# Designing a Minibinder for the Acidic, Greasy Face of Acyl Carrier Protein

Let's begin with the chemistry. The target is a bacterial acyl carrier protein, a small helical protein that carries growing fatty acid chains. The face we want to cover is crowded with aspartates and glutamates, and threaded between them are a few greasy side chains: leucine, valine, methionine. A binder has to answer both. It needs positive charge for the acids and nonpolar surface for the grease, and each must land in the right place.

The target sequence: MSDVAERVKKIVHDHLGVDEAKVVENASFIDDLGADSLDTVELVMAFEEEFGIEIPDDAAEKILTIKDAVTFIESQQ

The binder is a minibinder of 91 residues, and this is the starting design: SLEDRMLELYKAIKKAAPGSIVRMRAYALFRELLKLRKAIETSKAAKRGALEIVARLMKLLKEHPSPDARAILKEAKKVDRAIRAVPDSSQ

Here is the predicted structure of the unmutated complex.
């Protein structure tokens, strides 16, 4: 498991307060982890801060799962 | 609802000129507001803190007038009213 994946999962766990067992790569933030619209905004902002990147709106709209976030962040490293 | 007002405020901030002081500082204040949002209904301290953050945002926007700042200020005022409408928690 990559360093990016571990850091993304920790952010999701901390911000959504979900069981670590549910924080798997294919889990949908909204459908599987119970995130609302502001939760997804908060996650994107937390990813930007953690990884020192800016996530444009059009990219953020495509970040629906943990795997999506990891793929995007790795593409920016 | 407060959630709806916060989403509109976020959108207004994101439309501001990239790299501007208004966008950068408003974005940071909005991030702090997000951290408190879920506790506003259950904590007097969280509600007071959220109102203080919105007050700082409105002051910033008034000190840096521009079309972007006016658009953000319009939504920030709605968020302020929505927070004040939440009954004070006894806890």
């Amino acid at each position: 498991m990559s360093d990016v994946a571990e850091r993304v999962k920790k952010i999701v766990h901390d911000h959504l307060g979900v069981d670590e067992a549910k924080v798997v790569e294919n889990a949908s933030f909204i459908d599987d982890l119970g995130a609302d619209s502001l939760d997804t905004v908060e996650l994107v902002m937390a990813f930007e801060e953690e990884f020192g990147i800016e996530i444009p709106d059009d990219a953020a709209e495509k970040i629906l799962t943990i795997k999506d976030a990891v793929t995007f962040i790795e593409s920016q490293q | 609802s407060l959630e709806d007002r916060m989403l509109e405020l976020y959108k207004a901030i994101k439309k501001a000129a990239p790299g501007s002081i208004v966008r950068m500082r408003a974005y940071a204040l909005f991030r702090e507001l997000l951290k408190l949002r879920k506790a506003i209904e259950t904590s007097k301290a969280a509600k007071r803190g959220a109102l203080e953050i919105v007050a700082r945002l409105m002051k910033l926007l008034k000190e840096h007038p521009s079309p972007d700042a006016r658009a953000i200020l319009k939504e920030a005022k709605k968020v302020d009213r929505a927070i004040r409408a939440v009954p004070d928690s006894s806890q």

Two of its helices do the work. From helix 1, E3, M6 and L7 lie near the target's L38, with E3 also close to the target's D36, a neighbor of like charge. Y10 rests against the target's V41, and K14 forms a salt bridge with the target's D57. From helix 2, R23 pairs with the target's E54, Y27 and F30 meet the target's M45, and R31 lies along that same methionine. L34, R37 and K38 face the stretch from the target's D36 to its E42.

One caution before we change anything: the structures are computer models, and each outcome is a judgment drawn from those models, not a laboratory measurement. Each variant is compared with the parent sequence, the best design so far, and replaces it only if it is predicted to rank higher. Try guessing each result as the mutation is named.

## K38H

Our first variant puts histidine at position 38 on helix 2, and its computed binding is about the same as the parent's. The parent sequence stays as it was. In the parent, K38 makes a salt bridge with the target's D39. H38 loses that pairing and comes only marginally near the target's E42. Histidine is a weaker positive charge than lysine, yet the prediction hardly responds, so this salt bridge probably contributes little by itself.

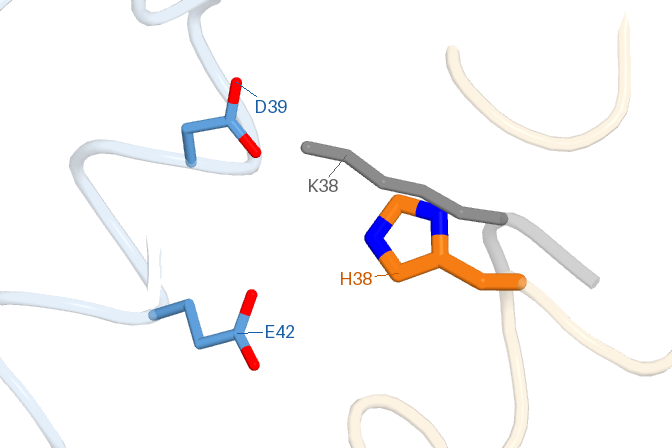
K38H in close-up, with the old side chain in gray, the new one in orange and the target's D39 and E42 in blue. These views use one predicted model apiece and draw its polar contacts as dashes; the text follows the consensus of the predictions, so the two can differ.

## R31L

Still on helix 2, R31L swaps a long, charged side chain for a shorter, greasy one. Predicted rank is essentially unchanged, and the parent sequence is kept. R31 lies against the target's M45, and L31 does the same, while the binder's Y10 now reaches that methionine too. The likely reading is that nonpolar contact is what this position supplies here, and leucine can supply it as well as the carbon chain of arginine.

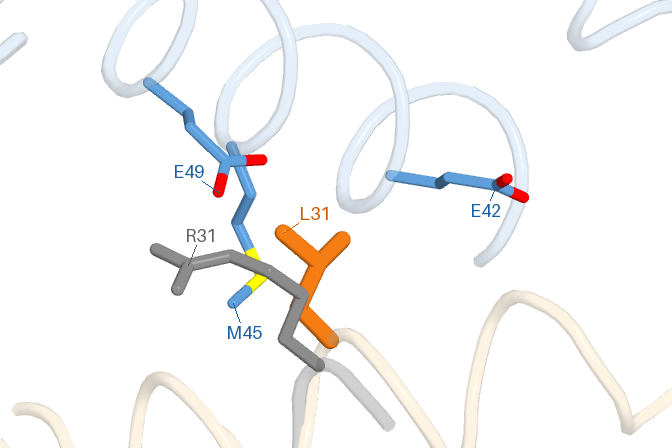
R31L in close-up, with the target's E42, M45 and E49.

## R37H

The mutation R37H, also on helix 2, leaves computed binding level with the parent, which again carries on. On paper the change looks drastic. R37 forms salt bridges with three of the target's acids, D36, D39 and E42, and also touches the target's L38. H37 keeps only the contact with L38. The contacts don't explain why losing so much charge pairing costs so little in the prediction.

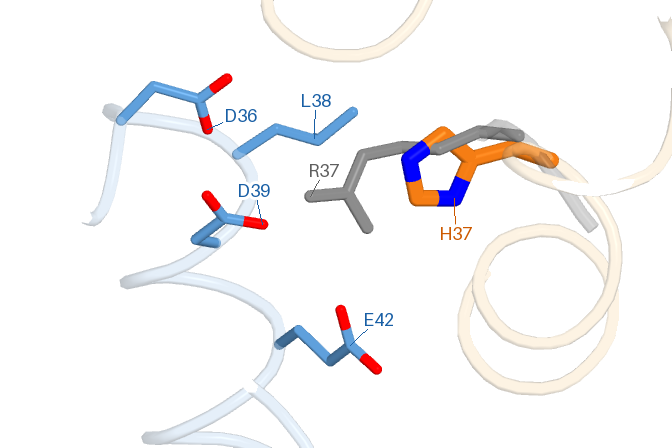
R37H in close-up, with the target's D36, L38, D39 and E42.

## L34N

Here a greasy residue on helix 2 becomes a polar one, and L34N is expected to be a weaker binder than the parent sequence, which therefore stays. L34 sits against the target's L38 and E42. N34 gives up the leucine and forms a hydrogen bond with E42 instead.

The whole binder also shifts in the model. Y10 gains the target's M45, K14 gains a salt bridge with the target's E48 and a hydrogen bond to the backbone of its I55, and R37 loses its salt bridge with E42. With so much moving at once, the drop can't be pinned on one contact.

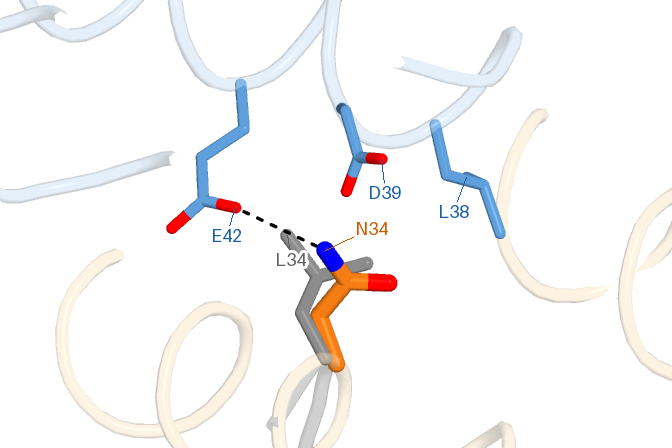
L34N in close-up, the old binder laid onto the new pose, with the target's L38, D39 and E42.

## L7K

On helix 1, L7K trades grease for positive charge, and the variant is predicted to rank about level with the parent. The mutation is not carried forward. L7 touches the target's S37 and L38; K7 still lies along L38 but leaves S37. Lysine has a long carbon chain beneath its charge, which probably lets it stand in for leucine against a nonpolar neighbor. No new salt bridge appears, so the added charge brings nothing we can point to.

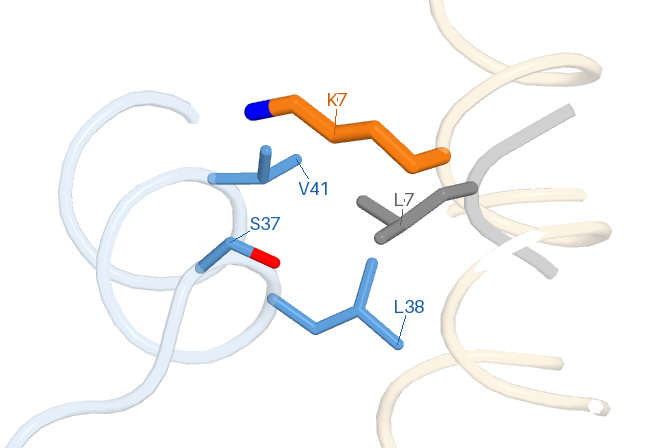
L7K in close-up, with the target's S37, L38 and V41.

## L34S

Back to position 34, this time with serine. Computed binding doesn't move appreciably, and L34 remains in the parent sequence. S34 keeps its contact with the target's E42 but loses L38. Elsewhere, the binder's L7 also lets go of L38, and R31 lets go of the target's M45.

Compare this with L34N. Both variants lose the leucine's contact with L38, but only the asparagine is predicted to pay for it. Losing that contact therefore cannot, by itself, account for the asparagine result.

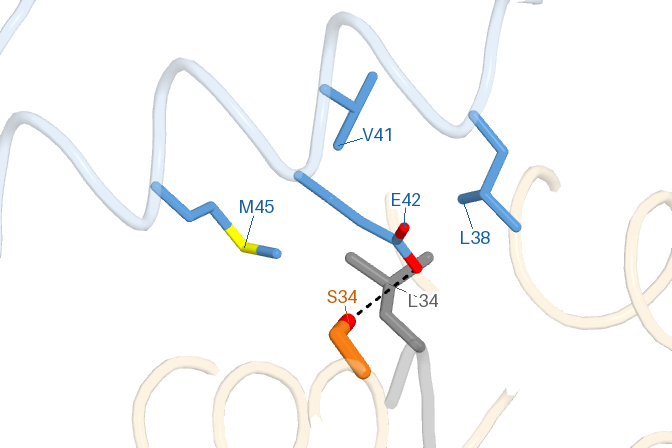
L34S in close-up, with the target's L38, V41, E42 and M45.

## Y27W

Y27W exchanges one aromatic residue on helix 2 for a larger one. The variant is expected to be a weaker binder, so the tyrosine stays. Y27 does two jobs in the parent: its ring rests on the target's M45, and it makes a hydrogen bond to the target's E48. W27 keeps the methionine but not the hydrogen bond. That lost polar contact is the likeliest cause, since the aromatic contact with M45 survives.

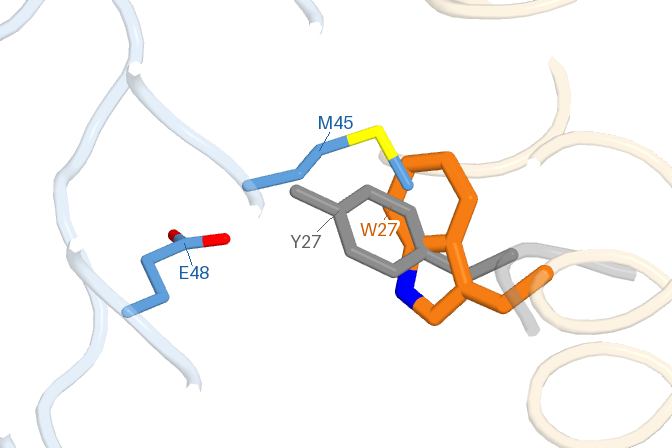
Y27W in close-up, with the target's M45 and E48.

## Y10L

At position 10 on helix 1, leucine replaces tyrosine, and computed binding goes down. The parent sequence keeps Y10. The contact with the target's V41 is present before and after, and the binder's L34 even picks up the target's M45. What has gone is the aromatic ring. Leucine is smaller, and it probably offers this greasy patch less surface to rest against.

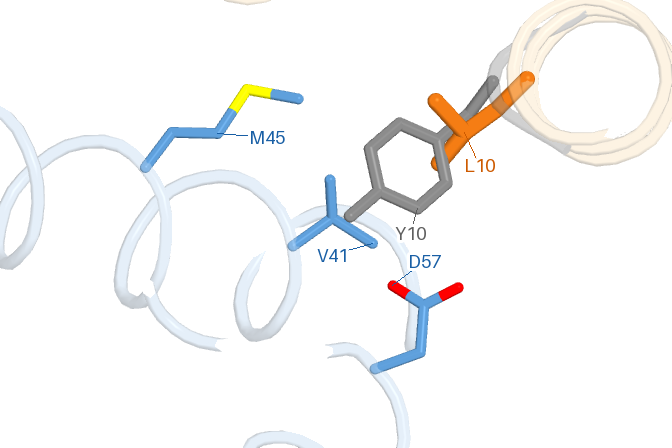
Y10L in close-up, with the target's V41, M45 and D57.

## M6F

M6F, one turn earlier on helix 1, gives a predicted rank about equal to the parent's, and the methionine is retained. Both side chains rest against the target's L38, and no other contact changes. Both are also large and nonpolar, so it is reasonable that the model treats them as near equivalents.

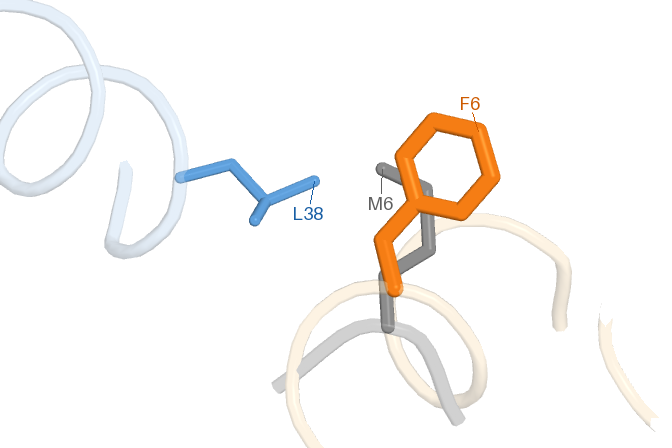
M6F in close-up, with the target's L38.

## Y10W

Position 10 again, now with tryptophan, and this variant is predicted to rank higher. Y10W becomes part of the parent sequence from here on.

Y10 touches only the target's V41, whereas W10 reaches both V41 and M45. The surroundings rearrange as well. K14 leaves the target's D57 for a salt bridge with E48 and a hydrogen bond to the backbone of I55, and R31 gains a salt bridge with the target's E49. Tryptophan's larger aromatic surface is a plausible source of the gain, and that agrees with the decline predicted for leucine. The new polar contacts may contribute too.

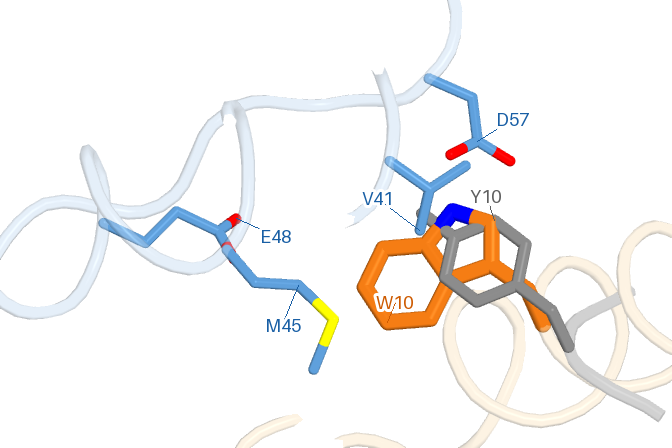
Y10W in close-up, with the target's V41, M45, E48 and D57.

## R81A

Now a mutation far from the action. R81A, on helix 4, leaves computed binding about where it was, and the parent sequence keeps its arginine. Neither R81 nor A81 has a lasting contact with the target, and nothing else at the interface changes. A neutral result is what we'd expect from trimming a side chain that the target never meets.

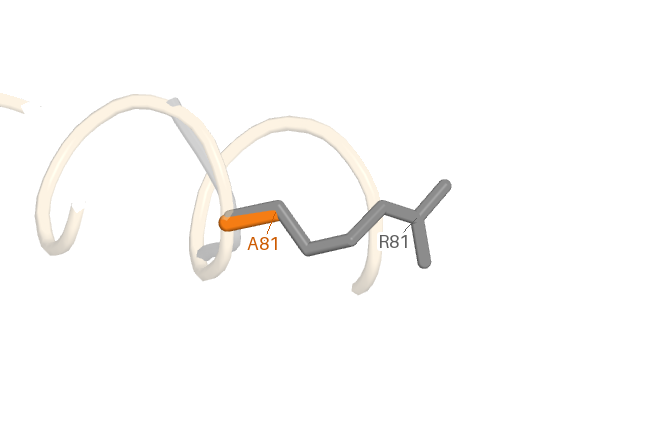
R81A in close-up, where no target residue is close enough to be drawn.

## E3F

E3 looks like an obvious flaw, a negative charge near the target's D36. Yet E3F is expected to be a weaker binder, and the glutamate stays in the parent sequence. F3 rests against both D36 and L38, so the direct contact actually grows. Meanwhile the binder's L7 loses the target's S37, and K14 loses both its salt bridge with E48 and its hydrogen bond to the backbone of I55. Those distant losses may matter more than anything at position 3 itself.

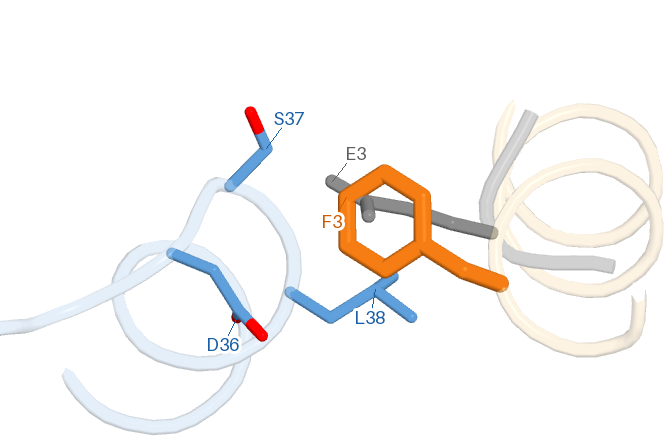
E3F in close-up, with the target's D36, S37 and L38.

## K14L

K14L removes a positive charge from helix 1, and computed binding falls a long way. The parent sequence holds on to its lysine. K14 is well occupied there, with salt bridges to the target's E48 and E54 and a hydrogen bond to the backbone of I55. L14 merely rests against the target's D57. The damage spreads, too: the binder's R23 loses its salt bridge with E54, and F30 loses M45. The simplest inference is that an uncharged side chain cannot satisfy so acidic a pocket.

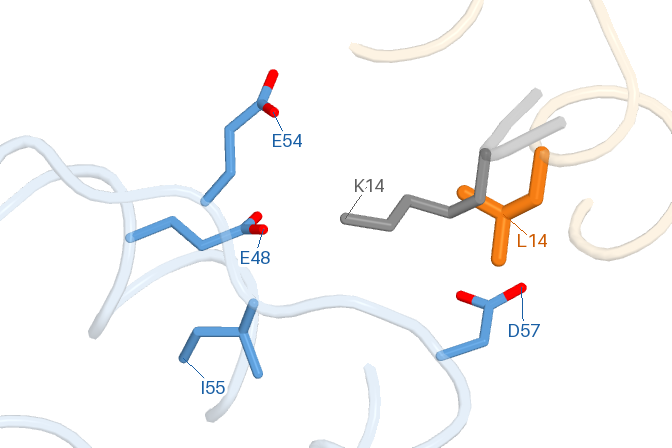
K14L in close-up, with the target's E48, E54, I55 and D57.

## E3T

Position 3 once more, with a small, uncharged threonine. Computed binding goes down again, and E3 is kept. T3 still touches the target's L38, and the like-charge closeness to D36 is gone, which ought to help. The contacts don't explain why it doesn't. Two quite different neutral replacements have now failed to improve on this glutamate in the prediction, so an apparent clash of charge isn't always a weakness.

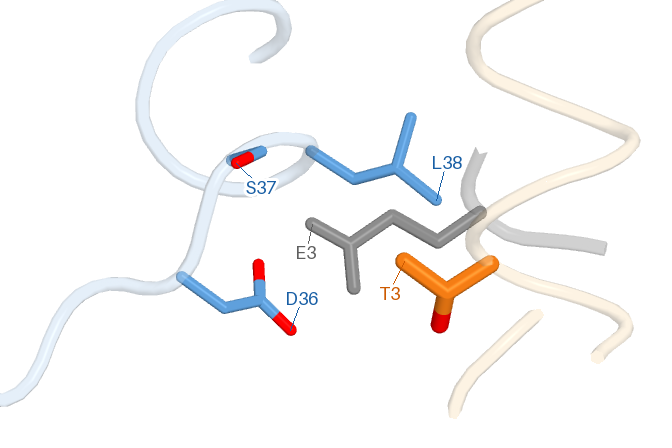
E3T in close-up, with the target's D36, S37 and L38.

## K14R

If position 14 wants positive charge, will arginine do? The K14R variant is predicted to rank lower, so the parent sequence keeps its lysine. R14 holds the salt bridge with the target's E48 and the hydrogen bond to the backbone of I55, but it pairs with D57 in place of E54. Charge is preserved and the result still slips, which suggests that the bulkier arginine fits this spot less well.

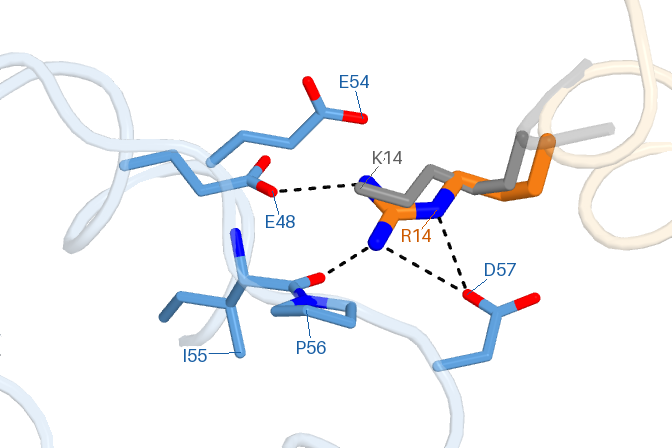
K14R in close-up, with the target's E48, E54, I55, P56 and D57.

## Y27G

Y27G strips the side chain from position 27, and the variant is expected to be a much weaker binder. Y27 remains. In the parent it lies on the target's M45 and forms hydrogen bonds to that residue's backbone and to E48. G27 has only a faint contact with M45. The binder's F30 also leaves M45, while K14 swaps its contacts with E48 and I55 for a salt bridge with D57. Glycine has neither ring nor hydroxyl, so both of tyrosine's jobs go undone.

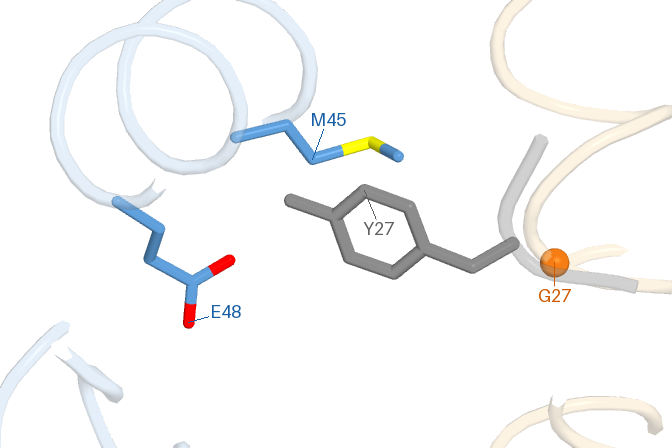
Y27G in close-up, with the target's M45 and E48.

## A17P

A17P lies in the loop between helix 1 and helix 2, and it is predicted to rank higher. The mutation joins Y10W in the parent sequence. Neither A17 nor P17 has a lasting contact with the target, so any benefit must be indirect. Nearby contacts do shift: W10 exchanges the target's M45 for D57, and Y27 now rests against E48 as well as M45. Proline is more rigid than alanine, and it may steady the loop that joins the two binding helices, though the contacts alone can't prove it.

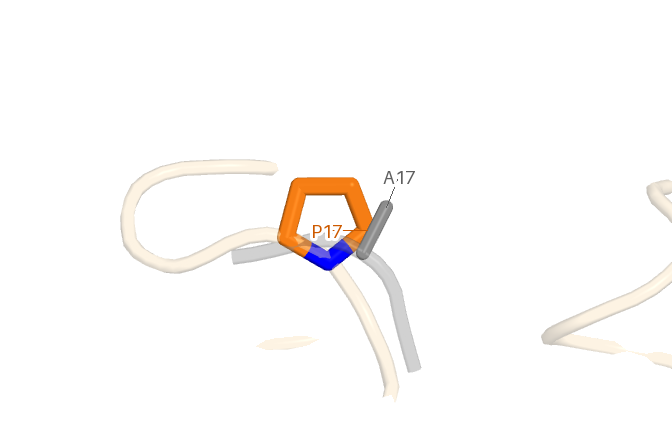
A17P in close-up, where no target residue is close enough to be drawn.

## The design that comes out on top

The best design is the starting sequence plus Y10W and A17P, and its computed binding ranks far above where it began: SLEDRMLELWKAIKKAPPGSIVRMRAYALFRELLKLRKAIETSKAAKRGALEIVARLMKLLKEHPSPDARAILKEAKKVDRAIRAVPDSSQ

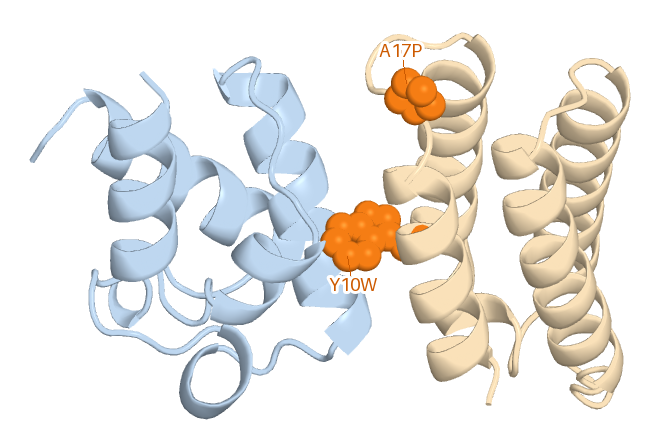
The whole final complex, with the target in pale blue, the binder in pale orange and the side chains that differ from the start as orange spheres.

## What this target wants from a binder

The predictions favor a binder that treats this face as a mixture of grease and acid. At position 10, they favor a large aromatic side chain: tryptophan ranks above tyrosine, and leucine below it. At position 27, they favor tyrosine, which pairs a ring for the target's M45 with a hydrogen bond to its E48. Tryptophan loses the second, and glycine loses nearly everything.

Position 14 calls for lysine, set among the target's E48, E54 and I55. Avoid a greasy residue there, and don't assume that arginine is an equal substitute. Position 3 is best left as glutamate, for reasons the contacts don't reveal.

Other positions look more forgiving. Histidine at 37 or 38, leucine at 31, lysine at 7 and phenylalanine at 6 all leave the prediction about level, though each was tried only before Y10W and A17P were in place. Position 34 accepts serine but not asparagine, so polarity alone is no guide there.

Finally, look beyond the contacts. A loop residue that never touches the target can still raise computed binding, and a salt bridge that looks impressive in a model can vanish at little predicted cost.